Scientist: A phenylalanine stands out on a loop at the edge of an otherwise highly charged site. The target is a bacterial S1 motif domain-containing protein: MQKALAIIQDICREVELDRIYLGKVKKIVEFGAFVEVLPNTEGLLHISQIAESRIRSVQDVLTEGDEVLVKVIEVDGSGKMRLSRKMALRDQPALADKEKLKNPQAANPPRA

The starting design is a 94-residue minibinder: SNMEKDADKIIKLLEKLSYDELEDKLRKFVKKYGKDKGAAKVIIRIMKAIIEAEKENNGDEKYGNLFDALASIAAFYPKDKKALKEIFKFYMEN

Predicted complex (target, then binder):
């Protein structure tokens, strides 16, 4: 009974548009990072959305396993998400303390 | 083509509409046309127009934000890897 209820709750759980999550960086690619915001639920954090300043490489700022604030700025029909860190930090700058980044430069990247 | 006409309409509106209105138009544009042959070239044309609008408006942050948004939107919607790479290369160079 309780196990079946938990499975149903997990199935019905979904991300909310415009909500900010503390997500975990799962994979880094050249154009961004895939960030898990809920169990088995990932979105794309494009390199353009990582910081206010233009960055040269995703790996200069993010490492796999980092915990980063992201805002869900779009959800497609399949439940895939487009994410933004810079919009999350604009909306709730006080939450920056919640991030856990292996590279502290990520909070204040060098300007080009 | 309809893709080029729709792109032209967005370009004409860059200096007239808000960030939110333009972001919505860009998202719908890429969703509608992003899988089409030649879409990468047209998306890059819009990116170039945003750069020019930024220059004409004293570097107003709306345009930098739109440029970033379009790159993010383009990477999010499915397209072939060549198109993705072409758009990404342009973004990184500008």
């Amino acid at each position: 009974m309780q196990k079946a209820l938990a499975i149903i709750q997990d199935i019905c759980r979904e991300v909310e548009l415009d909500r900010i999550y503390l997500g975990k960086v799962k994979k880094i690619v050249e154009f961004g990072a895939f960030v898990e915001v809920l169990p088995n639920t990932e979105g794309l954090l494009h390199i353009s959305q990582i910081a206010e300043s233009r960055i040269r490489s995703v790996q200069d700022v993010l490492t796999e396993g980092d915990e980063v604030l992201v805002k869900v700025i779009e959800v497609d029909g399949s439940g895939k998400m487009r994410l933004s860190r810079k919009m999350a930090l604009r909306d709730q700058p006080a939450l920056a303390d919640k991030e856990k980044l292996k590279n502290p430069q990520a909070a204040n990247p060098p300007r080009a | 083509s309809n893709m080029e006409k729709d792109a032209d309409k967005i370009i004409k509106l860059l200096e007239k509409l808000s960030y939110d209105e333009l972001e919505d138009k860009l998202r719908k544009f890429v969703k509608k046309y992003g899988k089409d042959k030649g879409a990468a070239k047209v998306i890059i044309r819009i990116m170039k127009a945003i750069i020019e609008a930024e220059k004409e408006n004293n570097g107003d942050e709306k345009y930098g934000n739109l440029f970033d948004a379009l790159a993010s939107i383009a990477a999010f919607y499915p397209k072939d890897k060549k198109a993705l790479k072409e758009i990404f290369k342009f973004y990184m160079e500008n």

How do they meet?

Colleague: The structures and binding outcomes here are all computed, not measured. Binder helices 4 and 5 supply most of the interface, reaching that phenylalanine, target F31, and the target's strands around H46 and R82.

Scientist: Tell me whether Y91->D affects how the binder binds the target.

Colleague: It seems to: predicted binding weakens. Binder Y91, in helix 5, rests against target S48 and R54 and hydrogen-bonds to R54. Aspartate keeps a backbone hydrogen bond and forms a salt bridge with R54, but that apparently cannot replace the ring's packing.

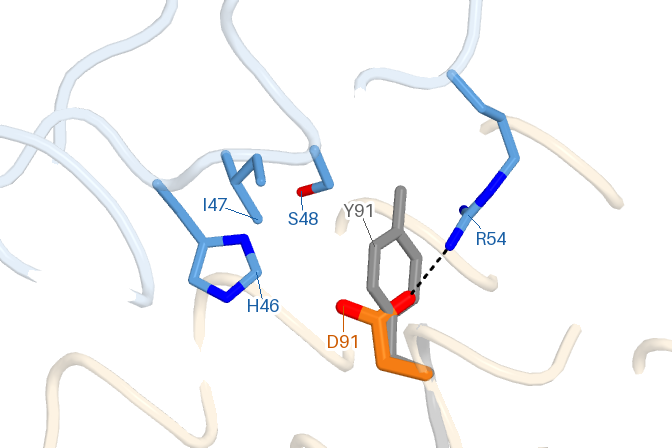
Y91->D near target S48 and R54, with the old side chain gray, the new one orange and target residues blue. Only one of the repeated predictions is pictured each time, with dashes for its possible hydrogen bonds; only those that persist from model to model count as bonds in the text.

Scientist: Does F76->D reduce the binder's affinity?

Colleague: Yes, predicted affinity drops sharply. Binder F76, in helix 4, lies against the target's strand residues E74, D76, K80, M81 and R82. With aspartate, no reliable bound arrangement emerges, plausibly because a broad ring gives way to a negative charge beside two target acids.

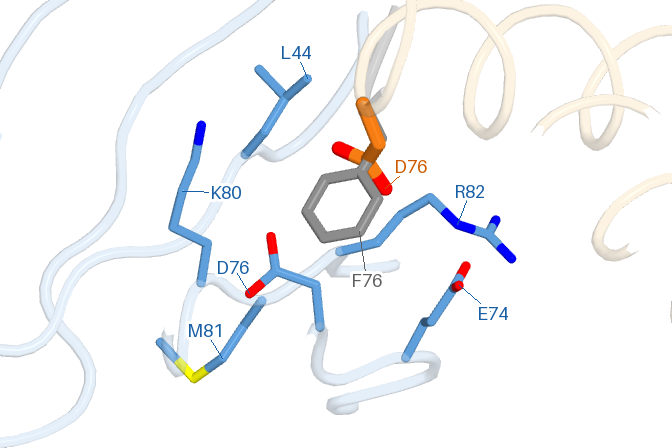
F76->D overlaid on the earlier pose, near target E74, D76 and R82.

Scientist: What's F76->L likely to do to binding?

Colleague: Likely diminish it greatly, and the binder's placement becomes uncertain. Leucine is hydrophobic too, so I infer that the ring's size and flat shape matter on this patch.

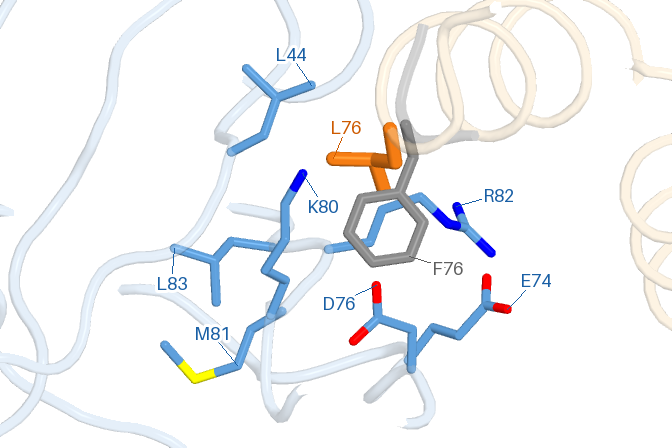
F76->L overlaid on the earlier pose, near target K80, M81 and R82.

Scientist: What is the expected outcome of D68->S?

Colleague: Probably much weaker binding, with no dependable pose. Binder D68, in helix 4, touches target S48, makes a backbone hydrogen bond to it and forms a salt bridge with target K86. Neutral serine cannot supply that charge pairing.

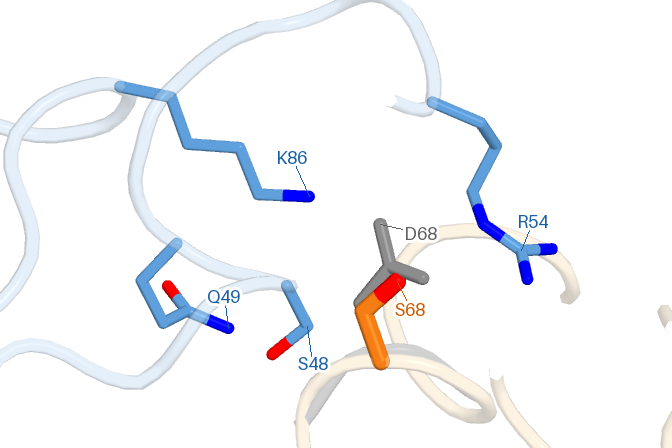
D68->S overlaid on the earlier pose, near target S48 and K86.

Scientist: Tell me whether D68->L/L84->Q affects binding.

Colleague: It seems to: modelled binding weakens greatly, and the complex is poorly defined. Leucine removes the charge facing target K86, while glutamine makes helix 5 more polar where it met target F31. Either could contribute.

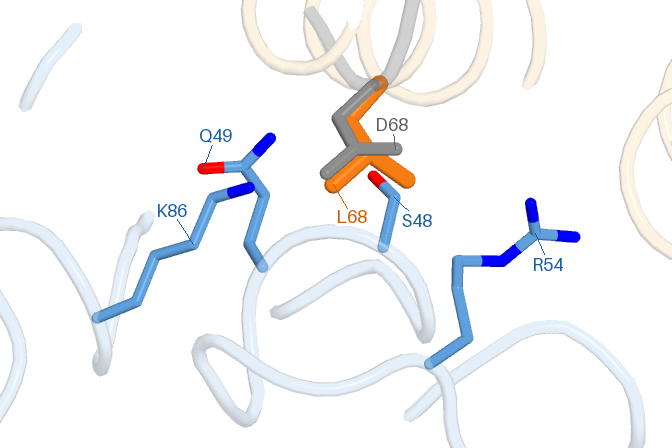
D68->L overlaid on the earlier pose, near target S48 and K86.

Scientist: Does A75->F/M92->K reduce affinity?

Colleague: Yes, a large reduction is predicted. In helix 4, phenylalanine presses on target F31 and H46, which alanine only grazed. In helix 5, lysine trades methionine's packing against target I47 and R56 for a hydrogen bond to R56's backbone. Crowding, lost packing or positive charge near target arginines could be responsible.

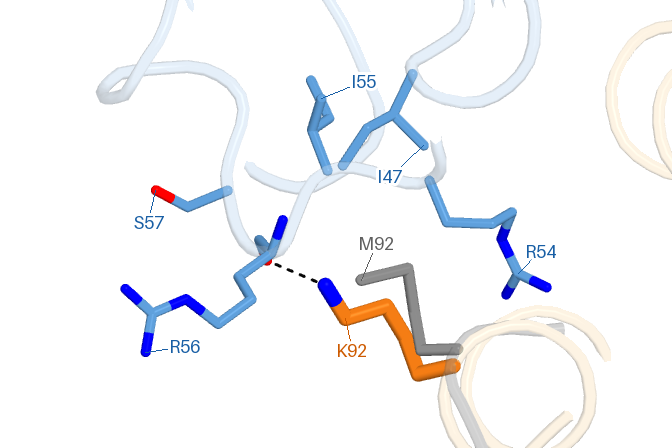
M92->K near target I47, R54 and R56.

Scientist: What's F88->H likely to do?

Colleague: Likely enhance binding, so this becomes the running best. Histidine in helix 5 sits against target E30 and F31, as phenylalanine did, while binder S72 loses contact with target Q49. A more polar ring may suit the neighbouring glutamate, but the contacts don't explain the gain.

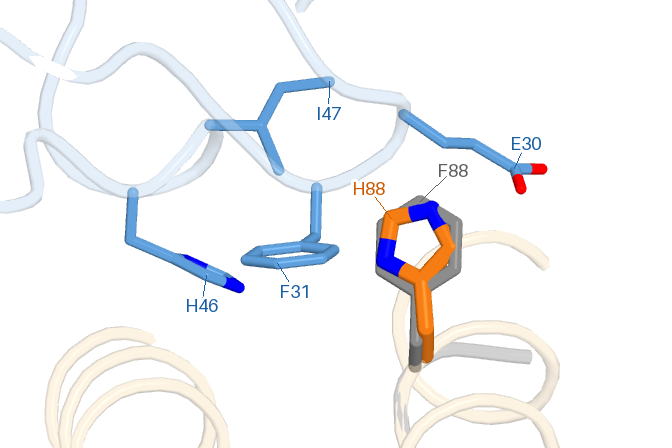
F88->H near target E30 and F31.

Scientist: With H88 carried forward, what should we expect from F76->V?

Colleague: Probably diminished binding. In the running best, binder F76 also reaches target L44. Valine keeps only L44 and R82. Binder Y77 picks up target D76 and K80, but binder D68 and Y91 each lose a hydrogen bond. The smaller side chain seems to cover too little.

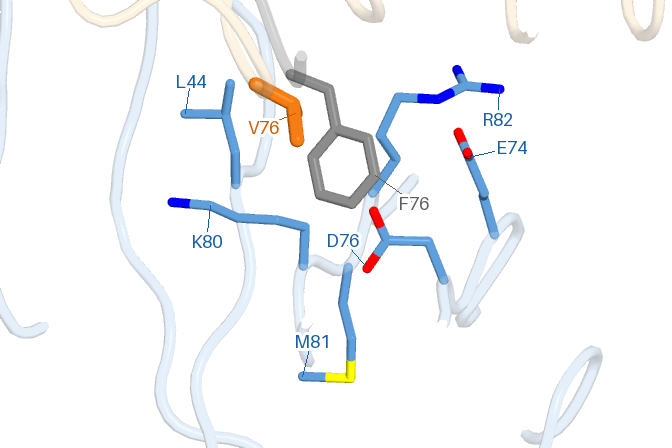
F76->V near target L44, D76, K80 and R82.

Scientist: Tell me whether F76->Q affects binding.

Colleague: It seems to: computed binding is far weaker. Glutamine makes backbone-mediated hydrogen bonds with target K80 and M81 but packs only against R82, and binder Y77 stops packing against target E74. Polar bonds appear a poor exchange for the ring.

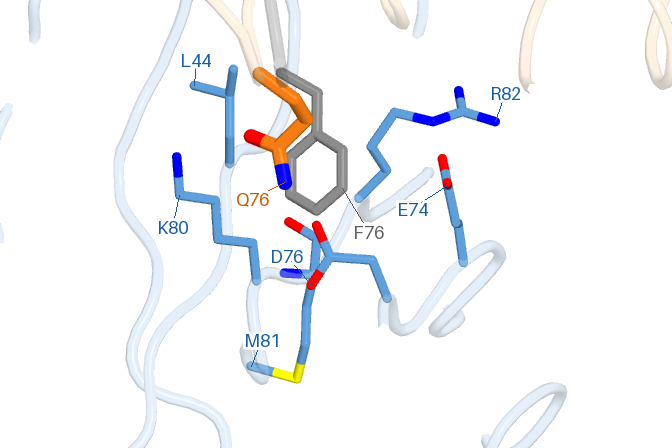
F76->Q near target K80, M81 and R82.

Scientist: Does F76->E/Y91->E reduce affinity?

Colleague: Yes, predicted affinity falls steeply, leaving no trustworthy pose. Two packing rings become acids. That agrees with the aspartate rounds at both positions, though each substitution's share is unknown.

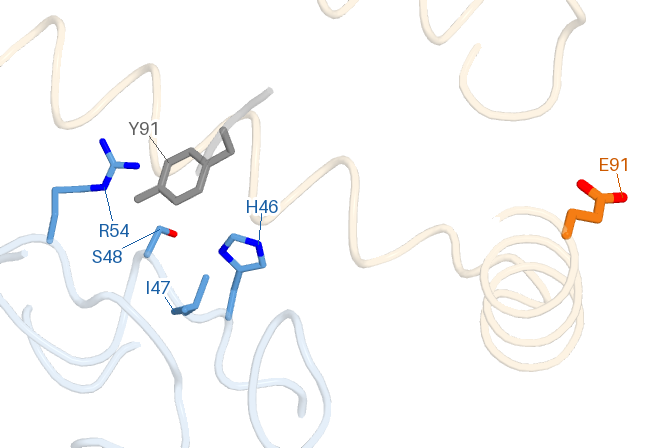
Y91->E overlaid on the earlier pose, near target H46, S48 and R54.

Scientist: What's R27->E/Y77->R likely to do?

Colleague: Likely little, and the running best stays. Binder position 27, in helix 2, swaps a salt bridge with target E74 for one with target R82, with a like charge nearby either way. In the binder's loop, R77 replaces tyrosine's hydrogen bond and packing at E74 with a salt bridge. The trades may cancel.

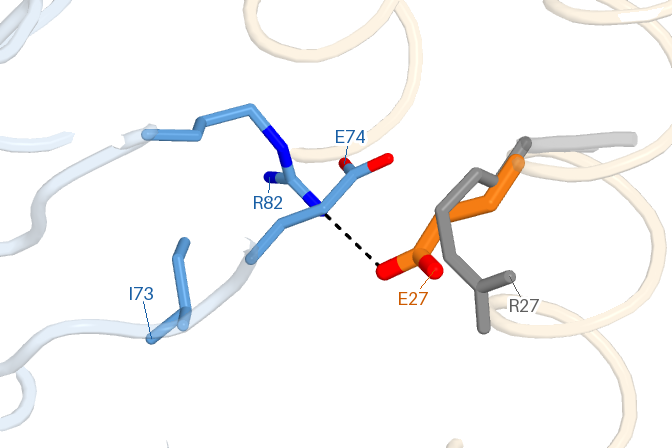
R27->E near target E74 and R82.

Scientist: What is the expected outcome of A71->F/L84->Y?

Colleague: Probably greatly diminished binding, with no clear docking position. Binder A71, in helix 4, only brushes target H46, and binder L84 rests on target F31. Larger rings may not fit, but this round doesn't separate the two.

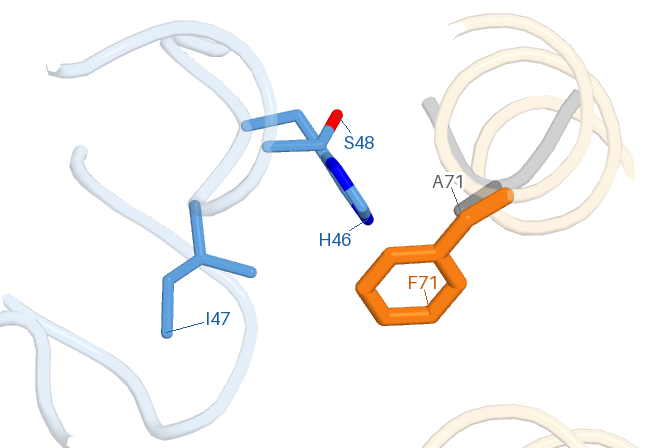
A71->F near target H46, I47 and S48.

Scientist: Tell me whether D68->N/L84->V affects binding.

Colleague: It seems to: predicted binding weakens. Asparagine keeps the contacts with target S48 but loses the K86 salt bridge, while valine still meets target F31. Binder H88 and M92 gain hydrogen bonds, and Y91 loses some of its hold on target R54. The missing charge is a plausible cause, consistent with the serine round.

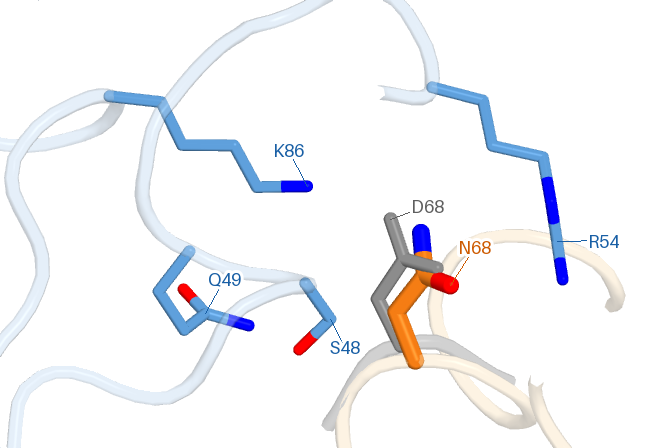
D68->N near target S48 and K86.

Scientist: Does A71->M/H88->F reduce affinity?

Colleague: Yes, it is expected to fall a long way, and the pose is unreliable. Binder F88 already sat against target E30 and F31 in the starting design, so suspicion falls mainly on methionine, which may crowd target H46.

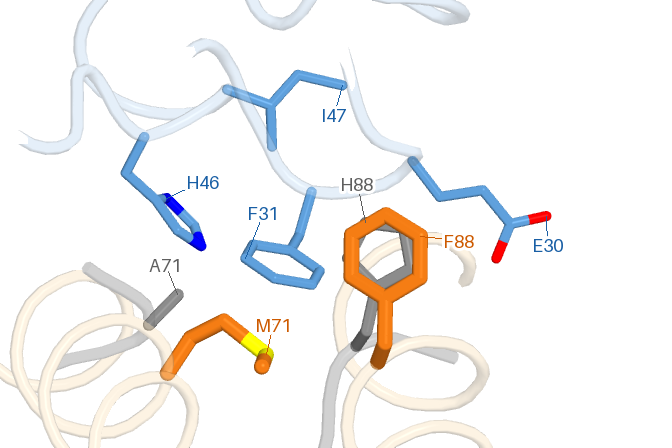
A71->M/H88->F near target E30, F31 and H46.

Scientist: What's A71->L/A75->S likely to do?

Colleague: Likely diminish binding severely, with no convincing complex. Leucine adds bulk beside target H46, and serine puts a hydroxyl where alanine touched target F31. Every enlargement of binder A71 fares badly, although each comes with another substitution.

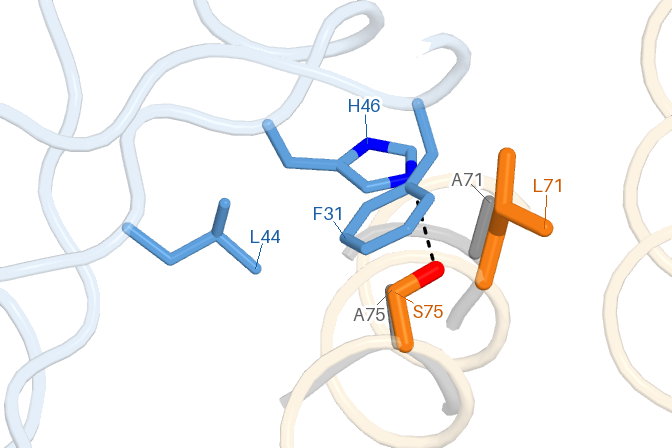
A71->L/A75->S near target F31, L44 and H46.

Scientist: What is the expected outcome of E61->Q/N65->D?

Colleague: Probably improved binding, and both helix 4 substitutions join the running best. Binder N65 only skimmed target K86 and R90, whereas aspartate forms salt bridges with both. Binder Q61 lightly touches target E52 and R90, where glutamate had no steady contact. The bridges look important, but this round alone can't assign credit.

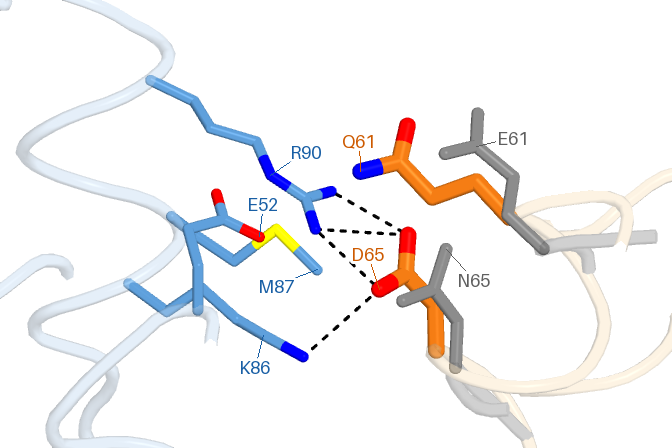
E61->Q/N65->D near target E52, K86 and R90.

Scientist: Tell me whether D65->N, with Q61 kept, affects binding.

Colleague: It seems to: modelled binding weakens. Both salt bridges to target K86 and R90 fade to glancing contacts. This isolates binder D65 and suggests that its negative charge helps against that basic target helix.

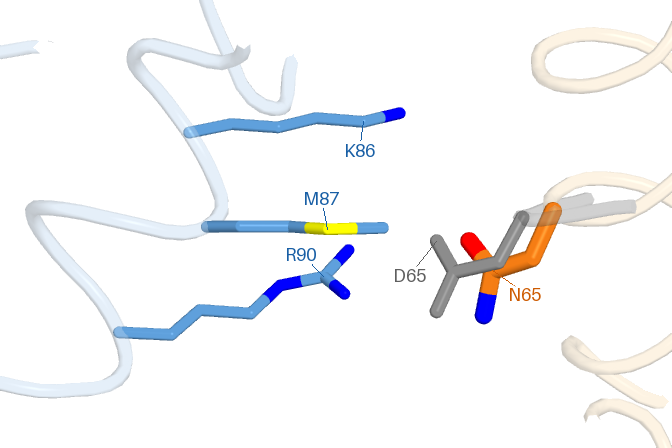
D65->N near target K86 and R90.

Scientist: Does Y77->H reduce affinity?

Colleague: No, predicted affinity stays about the same, and the running best is unchanged. Histidine keeps the hydrogen bond to target E74 but loses the packing there. Binder A75 and F76 gain contacts with target H46 and L44 respectively, which may compensate.

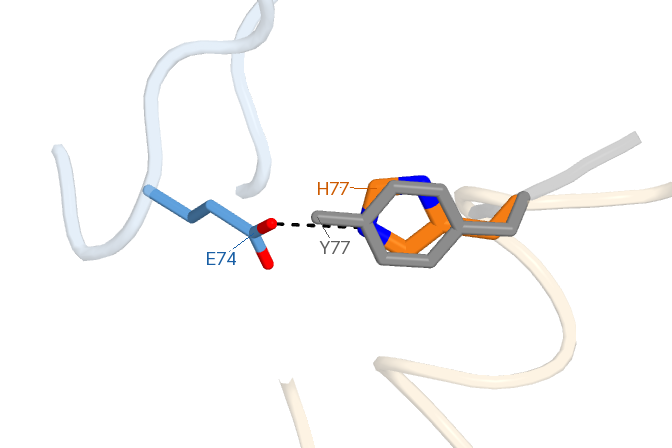
Y77->H near target E74.

Scientist: Which design comes out best overall?

Colleague: The one carrying E61->Q/N65->D/F88->H, predicted to bind far better than the start, with a confidently modelled interface: SNMEKDADKIIKLLEKLSYDELEDKLRKFVKKYGKDKGAAKVIIRIMKAIIEAEKENNGDQKYGDLFDALASIAAFYPKDKKALKEIHKFYMEN

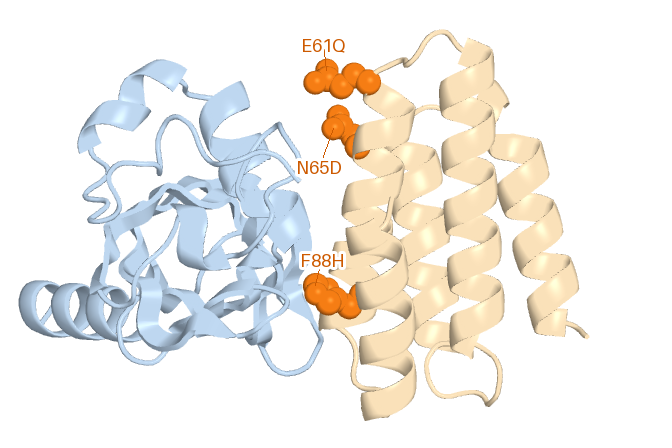
The whole final complex, with the target pale blue, the binder pale orange and the side chains from E61->Q/N65->D/F88->H as orange spheres.

Scientist: What does this target want from a binder?

Colleague: The predictions favor phenylalanine at binder position 76, spread across the target's strands from E74 to R82, and aspartates at 65 and 68, facing the target helix that bears K86 and R90. In helix 5 they favor histidine at 88, beside target E30 and F31, and tyrosine at 91, against target S48 and R54. Binder L84 and M92 add hydrophobic packing, though neither is varied alone, while position 77 tolerates some change.

They argue against replacing binder F76 with aliphatic, polar or acidic side chains, neutralizing either aspartate, or trading Y91 for an acid. More tentatively, since the evidence comes from paired substitutions, they favor keeping small alanines at binder positions 71 and 75, close to target H46 and F31.